# Tuning a nanobody against an HTH OST-type domain

The target is the HTH OST-type domain-containing protein of *Rodentibacter trehalosifermentans*.

Target sequence: MKKNDDIESNINYDEIKKAFEKVEKNGTALLSTFAESLNRIGFQYKSHGYKRFFDFCNDLEGYEIISHDDDQTFSIKPQN

Starting nanobody, numbered sequentially rather than by an antibody scheme: EVQLVESGGGLVQAGGSLRLSCVASGIRIRLAFIAWYRQPPGNERDWVATIIGDDIDYADSVKGRFTVSRDNAKNTLYLQMNSLEPEDTATYYCWDAIFDIWGQGTLVTVSS

Predicted complex (target, then binder):
Amino acid sequence: MKKNDDIESNINYDEIKKAFEKVEKNGTALLSTFAESLNRIGFQYKSHGYKRFFDFCNDLEGYEIISHDDDQTFSIKPQN
Amino acid sequence: EVQLVESGGGLVQAGGSLRLSCVASGIRIRLAFIAWYRQPPGNERDWVATIIGDDIDYADSVKGRFTVSRDNAKNTLYLQMNSLEPEDTATYYCWDAIFDIWGQGTLVTVSS
Repeated sequence: MKKNDDIESNINYDEIKKAFEKVEKNGTALLSTFAESLNRIGFQYKSHGYKRFFDFCNDLEGYEIISHDDDQTFSIKPQN
Repeated sequence: EVQLVESGGGLVQAGGSLRLSCVASGIRIRLAFIAWYRQPPGNERDWVATIIGDDIDYADSVKGRFTVSRDNAKNTLYLQMNSLEPEDTATYYCWDAIFDIWGQGTLVTVSS
């Protein structure tokens, strides 16, 4: 069984959408709040080969990361 | 840049208590995805506890003895360790999952 193929095919985007929608406000969610929502449904970003949650979110198809003014706070939102 | 600094380790007798601190900079601890890990001498790092927002999870081996808390004003995460056993001897690390940042660690030695 090829390791790379399993990683690429394992993300359930319905779960991603559900987790995001539970915690979004005005179309965005704090990265930590999104992580909390994913954790509550048993989603583990590390199982998809990521060390940084930031990198997982940055690669997430259909979403983009927003950096806030303090450069210490990040959010995620669906792409248009 | 994100930095994490652990402190509070030391020598304690079995059955004793110790409080570890993890002071964060470059992130707000209230908004962080942070875990405690420990590395016993000569062994792999073992997960101890995770805090994400209001969710706190513990490894089975520490449940009921260890408690995670935070002080947002001091930007500090705490690990309260009670009923310590010699098997808890380890270097304890805090880790930021968002950016994969580790602290330098603080040594806890539990003597029998």

All structures and changes in binding described here are computed predictions, and none has been checked by experiment.

## CDR2 and CDR3

Round 1 makes the substitution Ile52→Tyr in the binder's CDR2, and predicted affinity decreases sharply. Isoleucine rests against Glu36 on a target helix, whereas the tyrosine variant cannot be placed on the target with confidence. The ring may be too large for the space, though there are no reliable contacts to confirm this. The starting nanobody remains the baseline, the design that each new variant is built on and compared with.

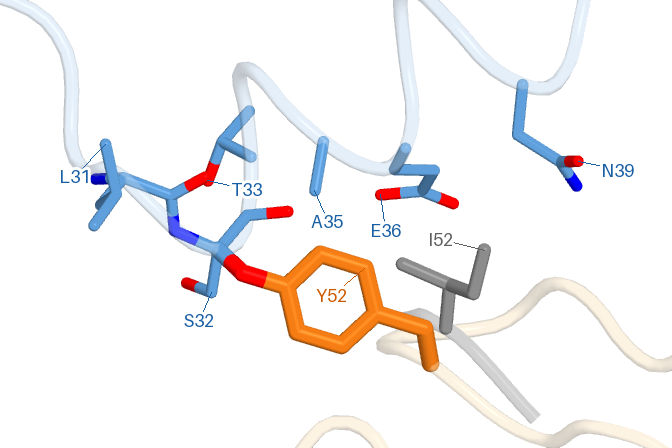
Ile52→Tyr, with the old side chain in gray, the new one in orange, and target residues including Ser32, Ala35, Glu36 and Asn39 in blue. The close-ups each come from a single predicted structure, whose polar contacts are dashed; the text counts only contacts that most of the models share.

In round 2, Phe99→Leu in CDR3 increases predicted affinity and becomes the baseline. Leucine lies against the same target rings as phenylalanine did, Phe54 and Phe74, while the binder's Ile98 loses its packing against Phe54. The contacts alone do not explain the gain. A smaller, branched hydrophobic side chain may simply fit this aromatic patch more comfortably.

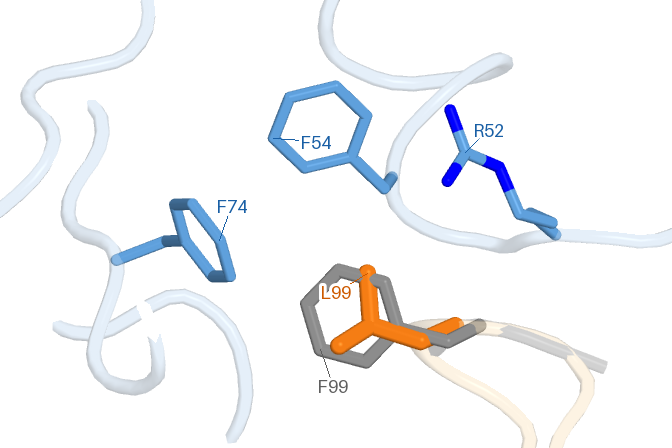
Phe99→Leu beside target Arg52, Phe54 and Phe74.

Round 3 tries Ala97→Arg, also in CDR3, and predicted affinity falls steeply. Alanine's backbone forms a hydrogen bond with the backbone of target Phe53, but with arginine no dependable binding arrangement emerges. Where two backbones approach this closely, a long, charged side chain is probably hard to accommodate. Alanine stays.

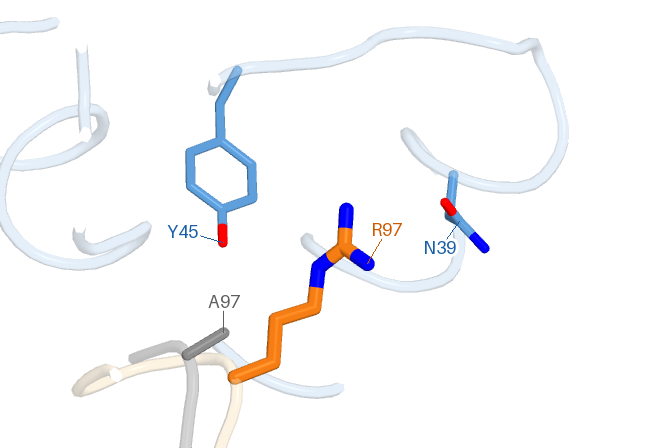
Ala97→Arg with target Asn39 and Tyr45.

## CDR1 and CDR2 along the helical face

Round 4 tests Ile52→Trp, which brings a large decrease in predicted affinity and is discarded. In the current baseline, isoleucine nestles against target Ala35, Glu36 and Asn39. The tryptophan variant has no convincing placement, as with tyrosine, which suggests limited room against the helix.

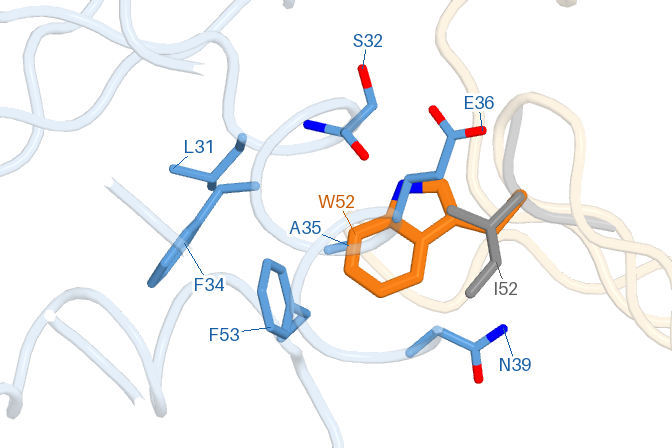
Ile52→Trp, overlaid on the earlier design's pose, among target residues including Ala35, Glu36, Asn39 and Phe53.

With Phe33→Pro in CDR1, round 5 lowers predicted affinity greatly. The binder's phenylalanine touches target Ala35, Tyr45 and Phe53, and the proline variant yields no trustworthy complex. Proline both removes the aromatic surface and constrains the backbone, so either effect could be responsible. Phenylalanine is retained.

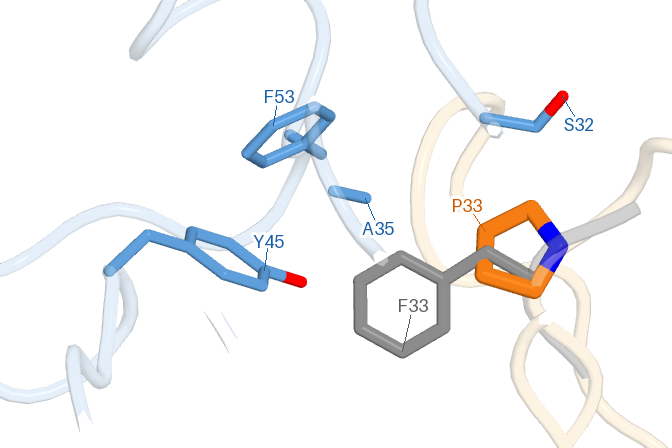
Phe33→Pro, overlaid on the earlier design's pose, with target Ser32, Ala35, Tyr45 and Phe53.

Round 6 introduces Leu31→Tyr in CDR1. Predicted affinity increases, and the substitution joins Leu99 in the baseline. Both old and new residues make a backbone hydrogen bond to target Ser32, but tyrosine also reaches target Leu30. That added nonpolar contact may be what helps in this version of the binder.

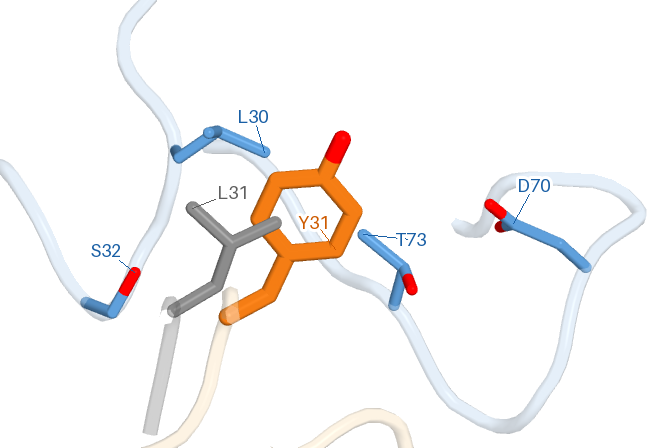
Leu31→Tyr near target Leu30, Ser32, Asp70 and Thr73.

Ile52→Val, in round 7, decreases predicted affinity and is not kept. Valine is one carbon shorter and still meets target Glu36, but no longer reaches Ala35 or Asn39. Elsewhere, binder Tyr37 loses its hydrogen bond to target Lys46, while binder Ile98 gains contact with target Phe53. Position 52 appears sensitive to too little bulk as well as too much.

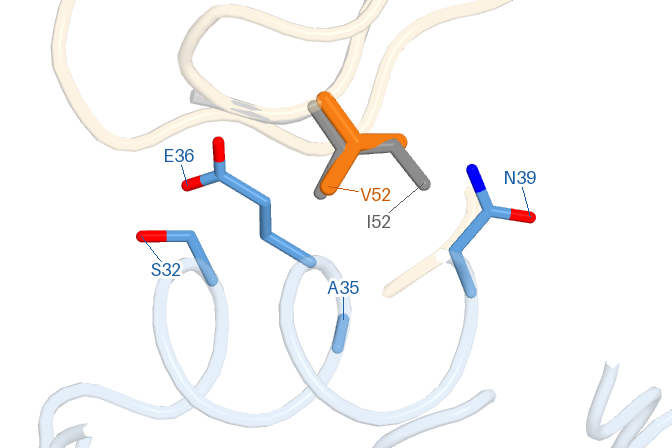
Ile52→Val with target Ser32, Ala35, Glu36 and Asn39.

Round 8 makes Asp54→Glu in CDR2, and predicted affinity is essentially unchanged. Aspartate forms a backbone hydrogen bond to target Glu36 while holding its own negative charge near that residue. Glutamate keeps the bond and avoids the close approach of like charges. Since nothing is gained, the repulsion probably costs little, and aspartate stays.

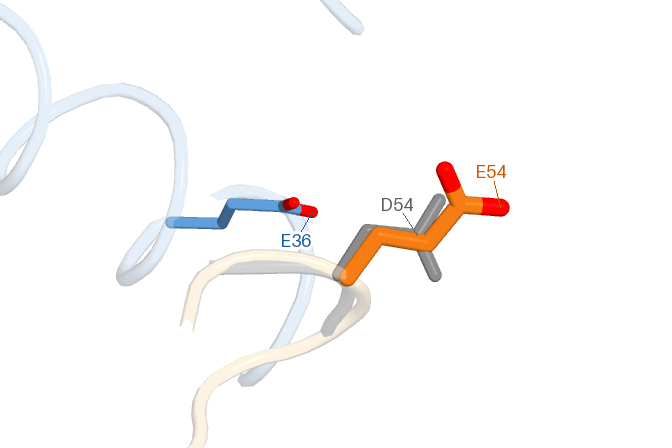
Asp54→Glu next to target Glu36.

In round 9, Asp54→Tyr leaves predicted affinity about level, so the baseline stands. The negative charge disappears and the backbone bond to target Glu36 persists, although binder Ile98 loses its backbone bond to target Phe53. An interaction made through the main chain can survive very different side chains, which may explain the tolerance here.

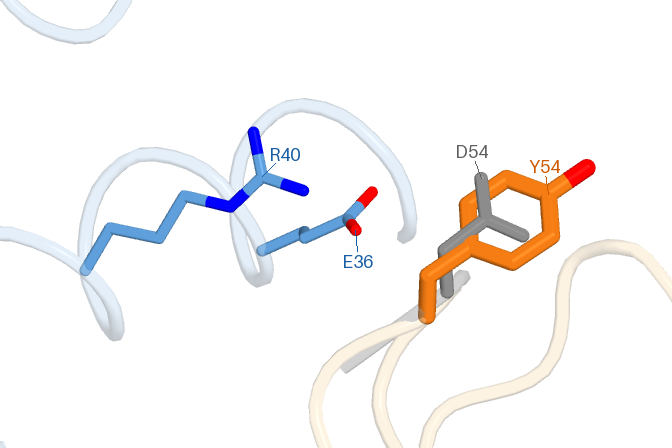
Asp54→Tyr with target Glu36 and Arg40.

## The target's acidic loop and helical face

Round 10 places Gly26→Asp in CDR1, and predicted affinity drops markedly. Either residue only grazes Asp71 and Gln72 in a target loop, so direct contacts do not account for the loss. The new negative charge may be unwelcome near target Asp70 and Asp71, or CDR1 may need a backbone shape that glycine adopts more easily. Glycine is kept.

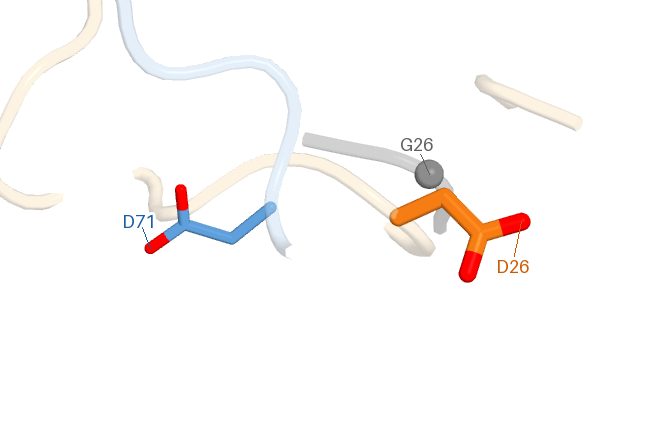
Gly26→Asp near target Asp71.

Arg28→Lys, the CDR1 substitution of round 11, has no appreciable effect on predicted affinity and is not adopted. Arginine leans on target Asp71, while lysine finds no consistent partner. That particular contact seems dispensable. Both residues are positive, however, so this round does not test whether the charge matters.

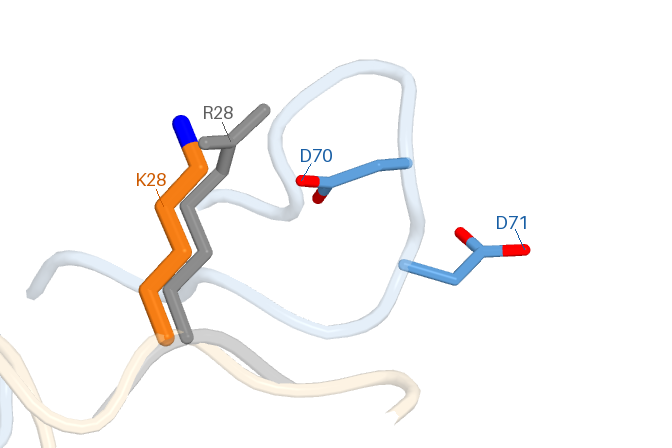
Arg28→Lys with target Asp70 and Asp71.

Round 12 tries Ile52→Phe in CDR2, and predicted affinity decreases heavily. Of isoleucine's target partners, Ala35, Glu36 and Asn39, the ring retains only Glu36. Binder Phe33 trades target Tyr45 for Ser32, binder Tyr37 loses its bond to target Lys46, and binder Leu99 parts from target Phe74. Such widespread changes suggest that the ring shifts how the whole nanobody sits. The variant is dropped.

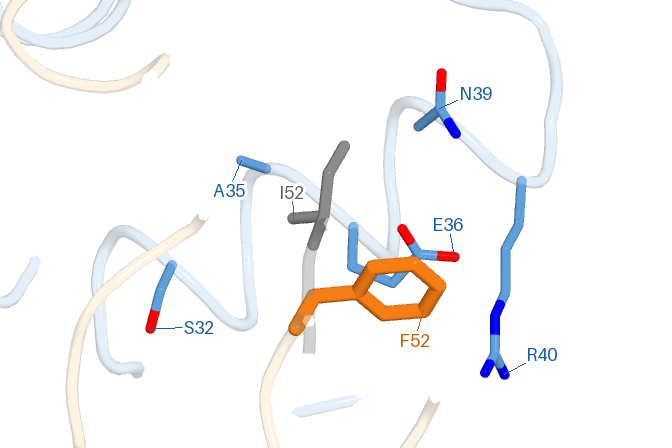
Ile52→Phe among target Ser32, Ala35, Glu36, Asn39 and Arg40.

Round 13 brings Ile27→Pro in CDR1, with a large loss of predicted affinity. Isoleucine only brushes target Asp71 and Gln72, whereas proline settles against Gln72. Farther away, hydrogen bonds vanish between binder Tyr37 and target Lys46 and between binder Asp57 and target Asn39. Proline plausibly reshapes the loop at a cost that outweighs its local contact, and isoleucine remains.

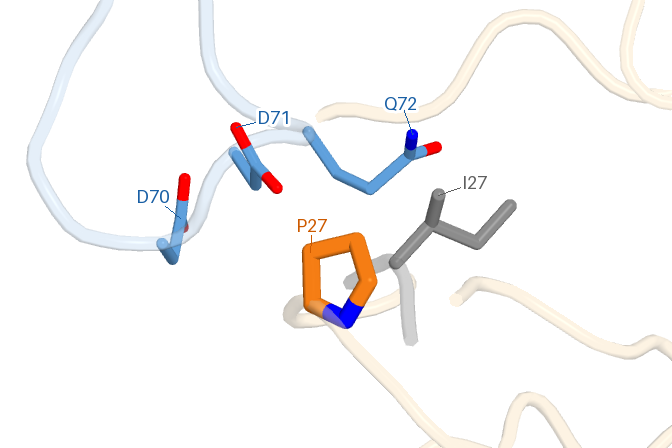
Ile27→Pro beside target Asp70, Asp71 and Gln72.

In round 14, Ile52→His sharply reduces predicted affinity and is set aside. Histidine touches target Glu36 and forms a hydrogen bond with it, but gives up Ala35 and Asn39. Binder Phe33 moves from target Tyr45 and Phe53 to Ser32 and Glu36, and the bond from binder Tyr37 to target Lys46 is lost. A new polar interaction apparently cannot replace isoleucine's fit, which neither the rings nor the shorter valine reproduce.

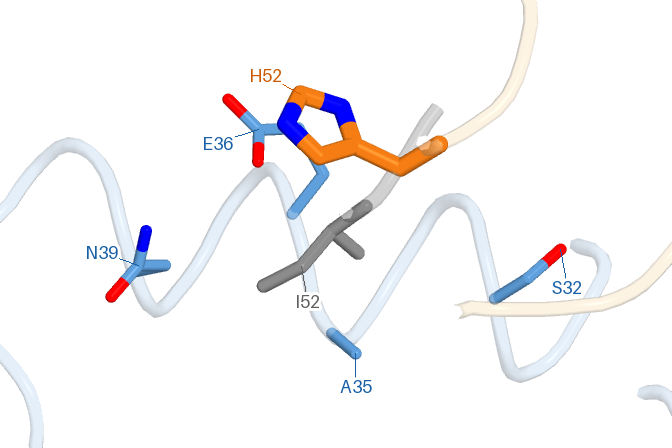
Ile52→His with target Ser32, Ala35, Glu36 and Asn39.

## CDR2 near target Glu36, Asn39 and Arg40

Round 15 makes Asp55→Tyr in CDR2, and predicted affinity increases. Aspartate contacts target Glu36 and Arg40, forming a salt bridge with the arginine but sitting close to the glutamate's like charge. Tyrosine gives up both charge interactions and lies across Glu36, Asn39 and Arg40. Binder Ala97 and Ile98 also gain packing against target Tyr45 and Phe53 respectively, while binder Asp57 loses its bond to Asn39. A broad, neutral ring may suit this surface of mixed charge better than a small acid. Tyr55 enters the baseline alongside Tyr31 and Leu99.

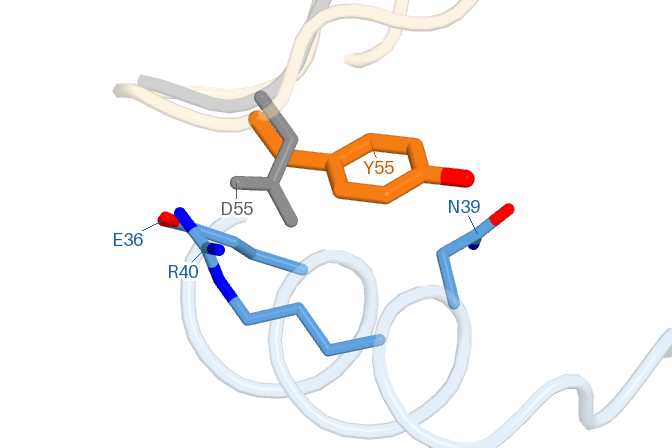
Asp55→Tyr with target Glu36, Asn39 and Arg40.

Tyr55→Lys follows in round 16 and decreases predicted affinity. Lysine touches the same target residues and adds a hydrogen bond to Asn39. However, binder Phe33 and Ile98 no longer pack against target Phe53, nor binder Ala97 against target Tyr45. Either sign of charge at position 55 has a like-charged target neighbor, Glu36 or Arg40, which could be why the neutral ring fares better. Tyrosine stays.

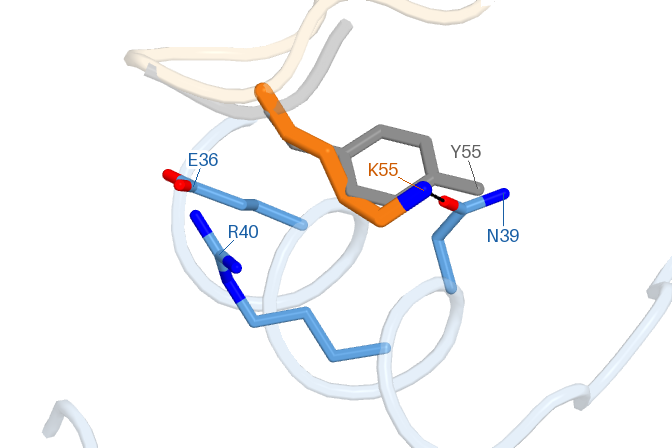
Tyr55→Lys beside target Glu36, Asn39 and Arg40.

## The aromatic patch and the neighboring helix

Round 17 tests Ile98→Val in CDR3, and predicted affinity goes down. Isoleucine sits against target Leu31, Phe53 and Phe74, with its backbone bonded to those of Phe53 and Phe54. Valine retains only the Phe74 contact and the Phe54 bond. Isoleucine's extra carbon seems to fill the hydrophobic patch and help keep the backbones aligned, and it is retained.

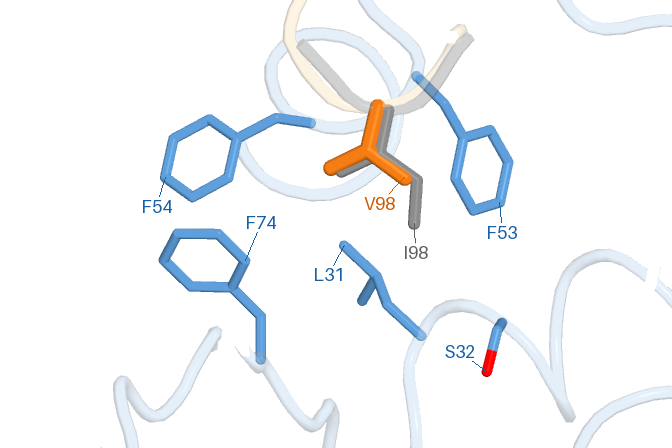
Ile98→Val among target Leu31, Ser32, Phe53, Phe54 and Phe74.

In round 18, Tyr31→Leu restores the original CDR1 residue, and predicted affinity holds roughly steady. Contact with target Leu30 is lost, while the backbone bond to Ser32 remains. Tyrosine's advantage in round 6 is not evident now that binder Tyr55 is present, suggesting that its value depends on the rest of the interface. The baseline keeps Tyr31.

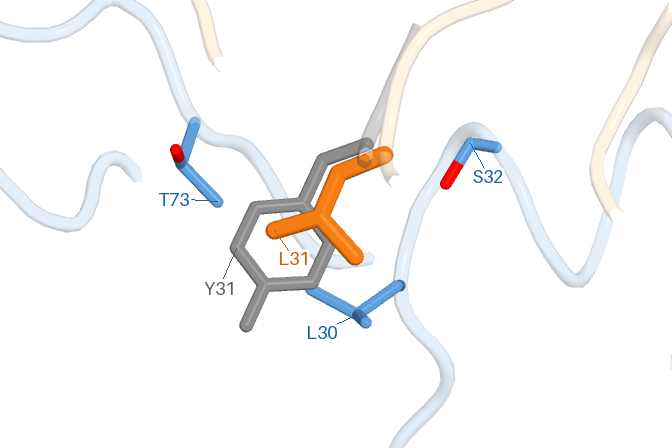
Tyr31→Leu near target Leu30, Ser32 and Thr73.

Round 19 tries Asp54→Asn in CDR2, with little change in predicted affinity and none to the baseline. The neutral amide preserves the backbone hydrogen bond to target Glu36. As with glutamate and tyrosine, the main chain appears to matter more here than the side chain.

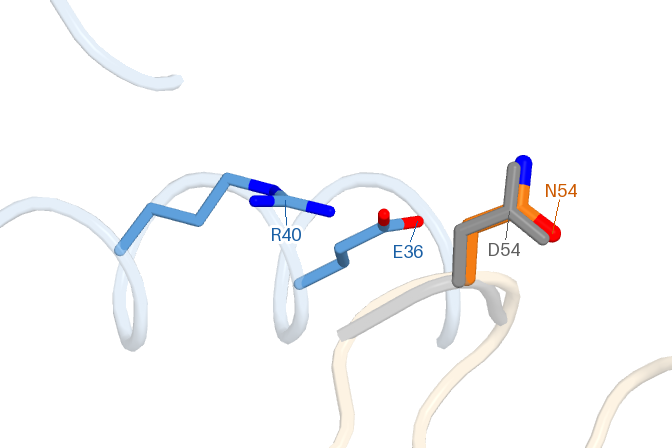
Asp54→Asn with target Glu36 and Arg40.

## The whole interface

The best design carries Leu31→Tyr + Asp55→Tyr + Phe99→Leu. Its predicted affinity is far higher than that of the starting nanobody, and its interface is modelled with confidence.

Final sequence: EVQLVESGGGLVQAGGSLRLSCVASGIRIRYAFIAWYRQPPGNERDWVATIIGDYIDYADSVKGRFTVSRDNAKNTLYLQMNSLEPEDTATYYCWDAILDIWGQGTLVTVSS

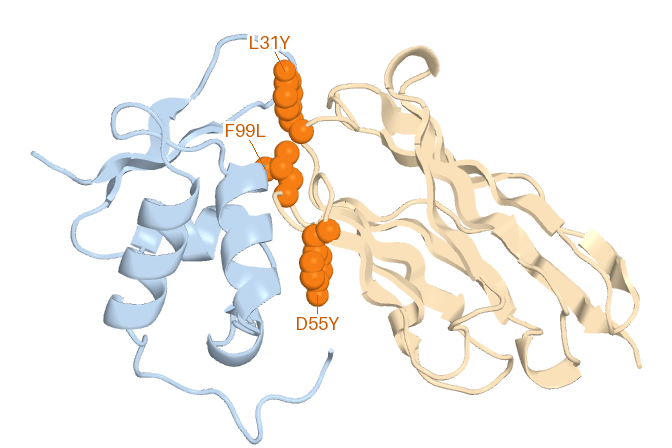
The final complex, with the target in pale blue, the binder in pale orange, and the side chains that differ from the start as orange spheres.

The predictions favor a binder that pairs its CDR3 backbone with target Phe53 and Phe54 and surrounds that region with well-fitted hydrophobic side chains. In the binder, this means a small Ala97, isoleucine rather than valine at 98, leucine rather than phenylalanine at 99, and the Phe33 ring against target Ala35, Tyr45 and Phe53. Binder Trp95 and Asp100 also contact the target, but were not varied.

Along the target helix, the predictions favor isoleucine at binder position 52 and a neutral tyrosine at 55, spanning target Glu36 and Arg40. Binder positions 31 and 54 make backbone hydrogen bonds and allow more choice of side chain. Beside the target's acidic loop, either arginine or lysine serves at binder position 28.

The predictions disfavor rings or the shorter valine at binder position 52, aspartate or lysine at 55, arginine at 97, aspartate at 26, and proline at 27 or 33. On this target, they generally favor preserving close packing across the interface over adding a local hydrogen bond at its expense.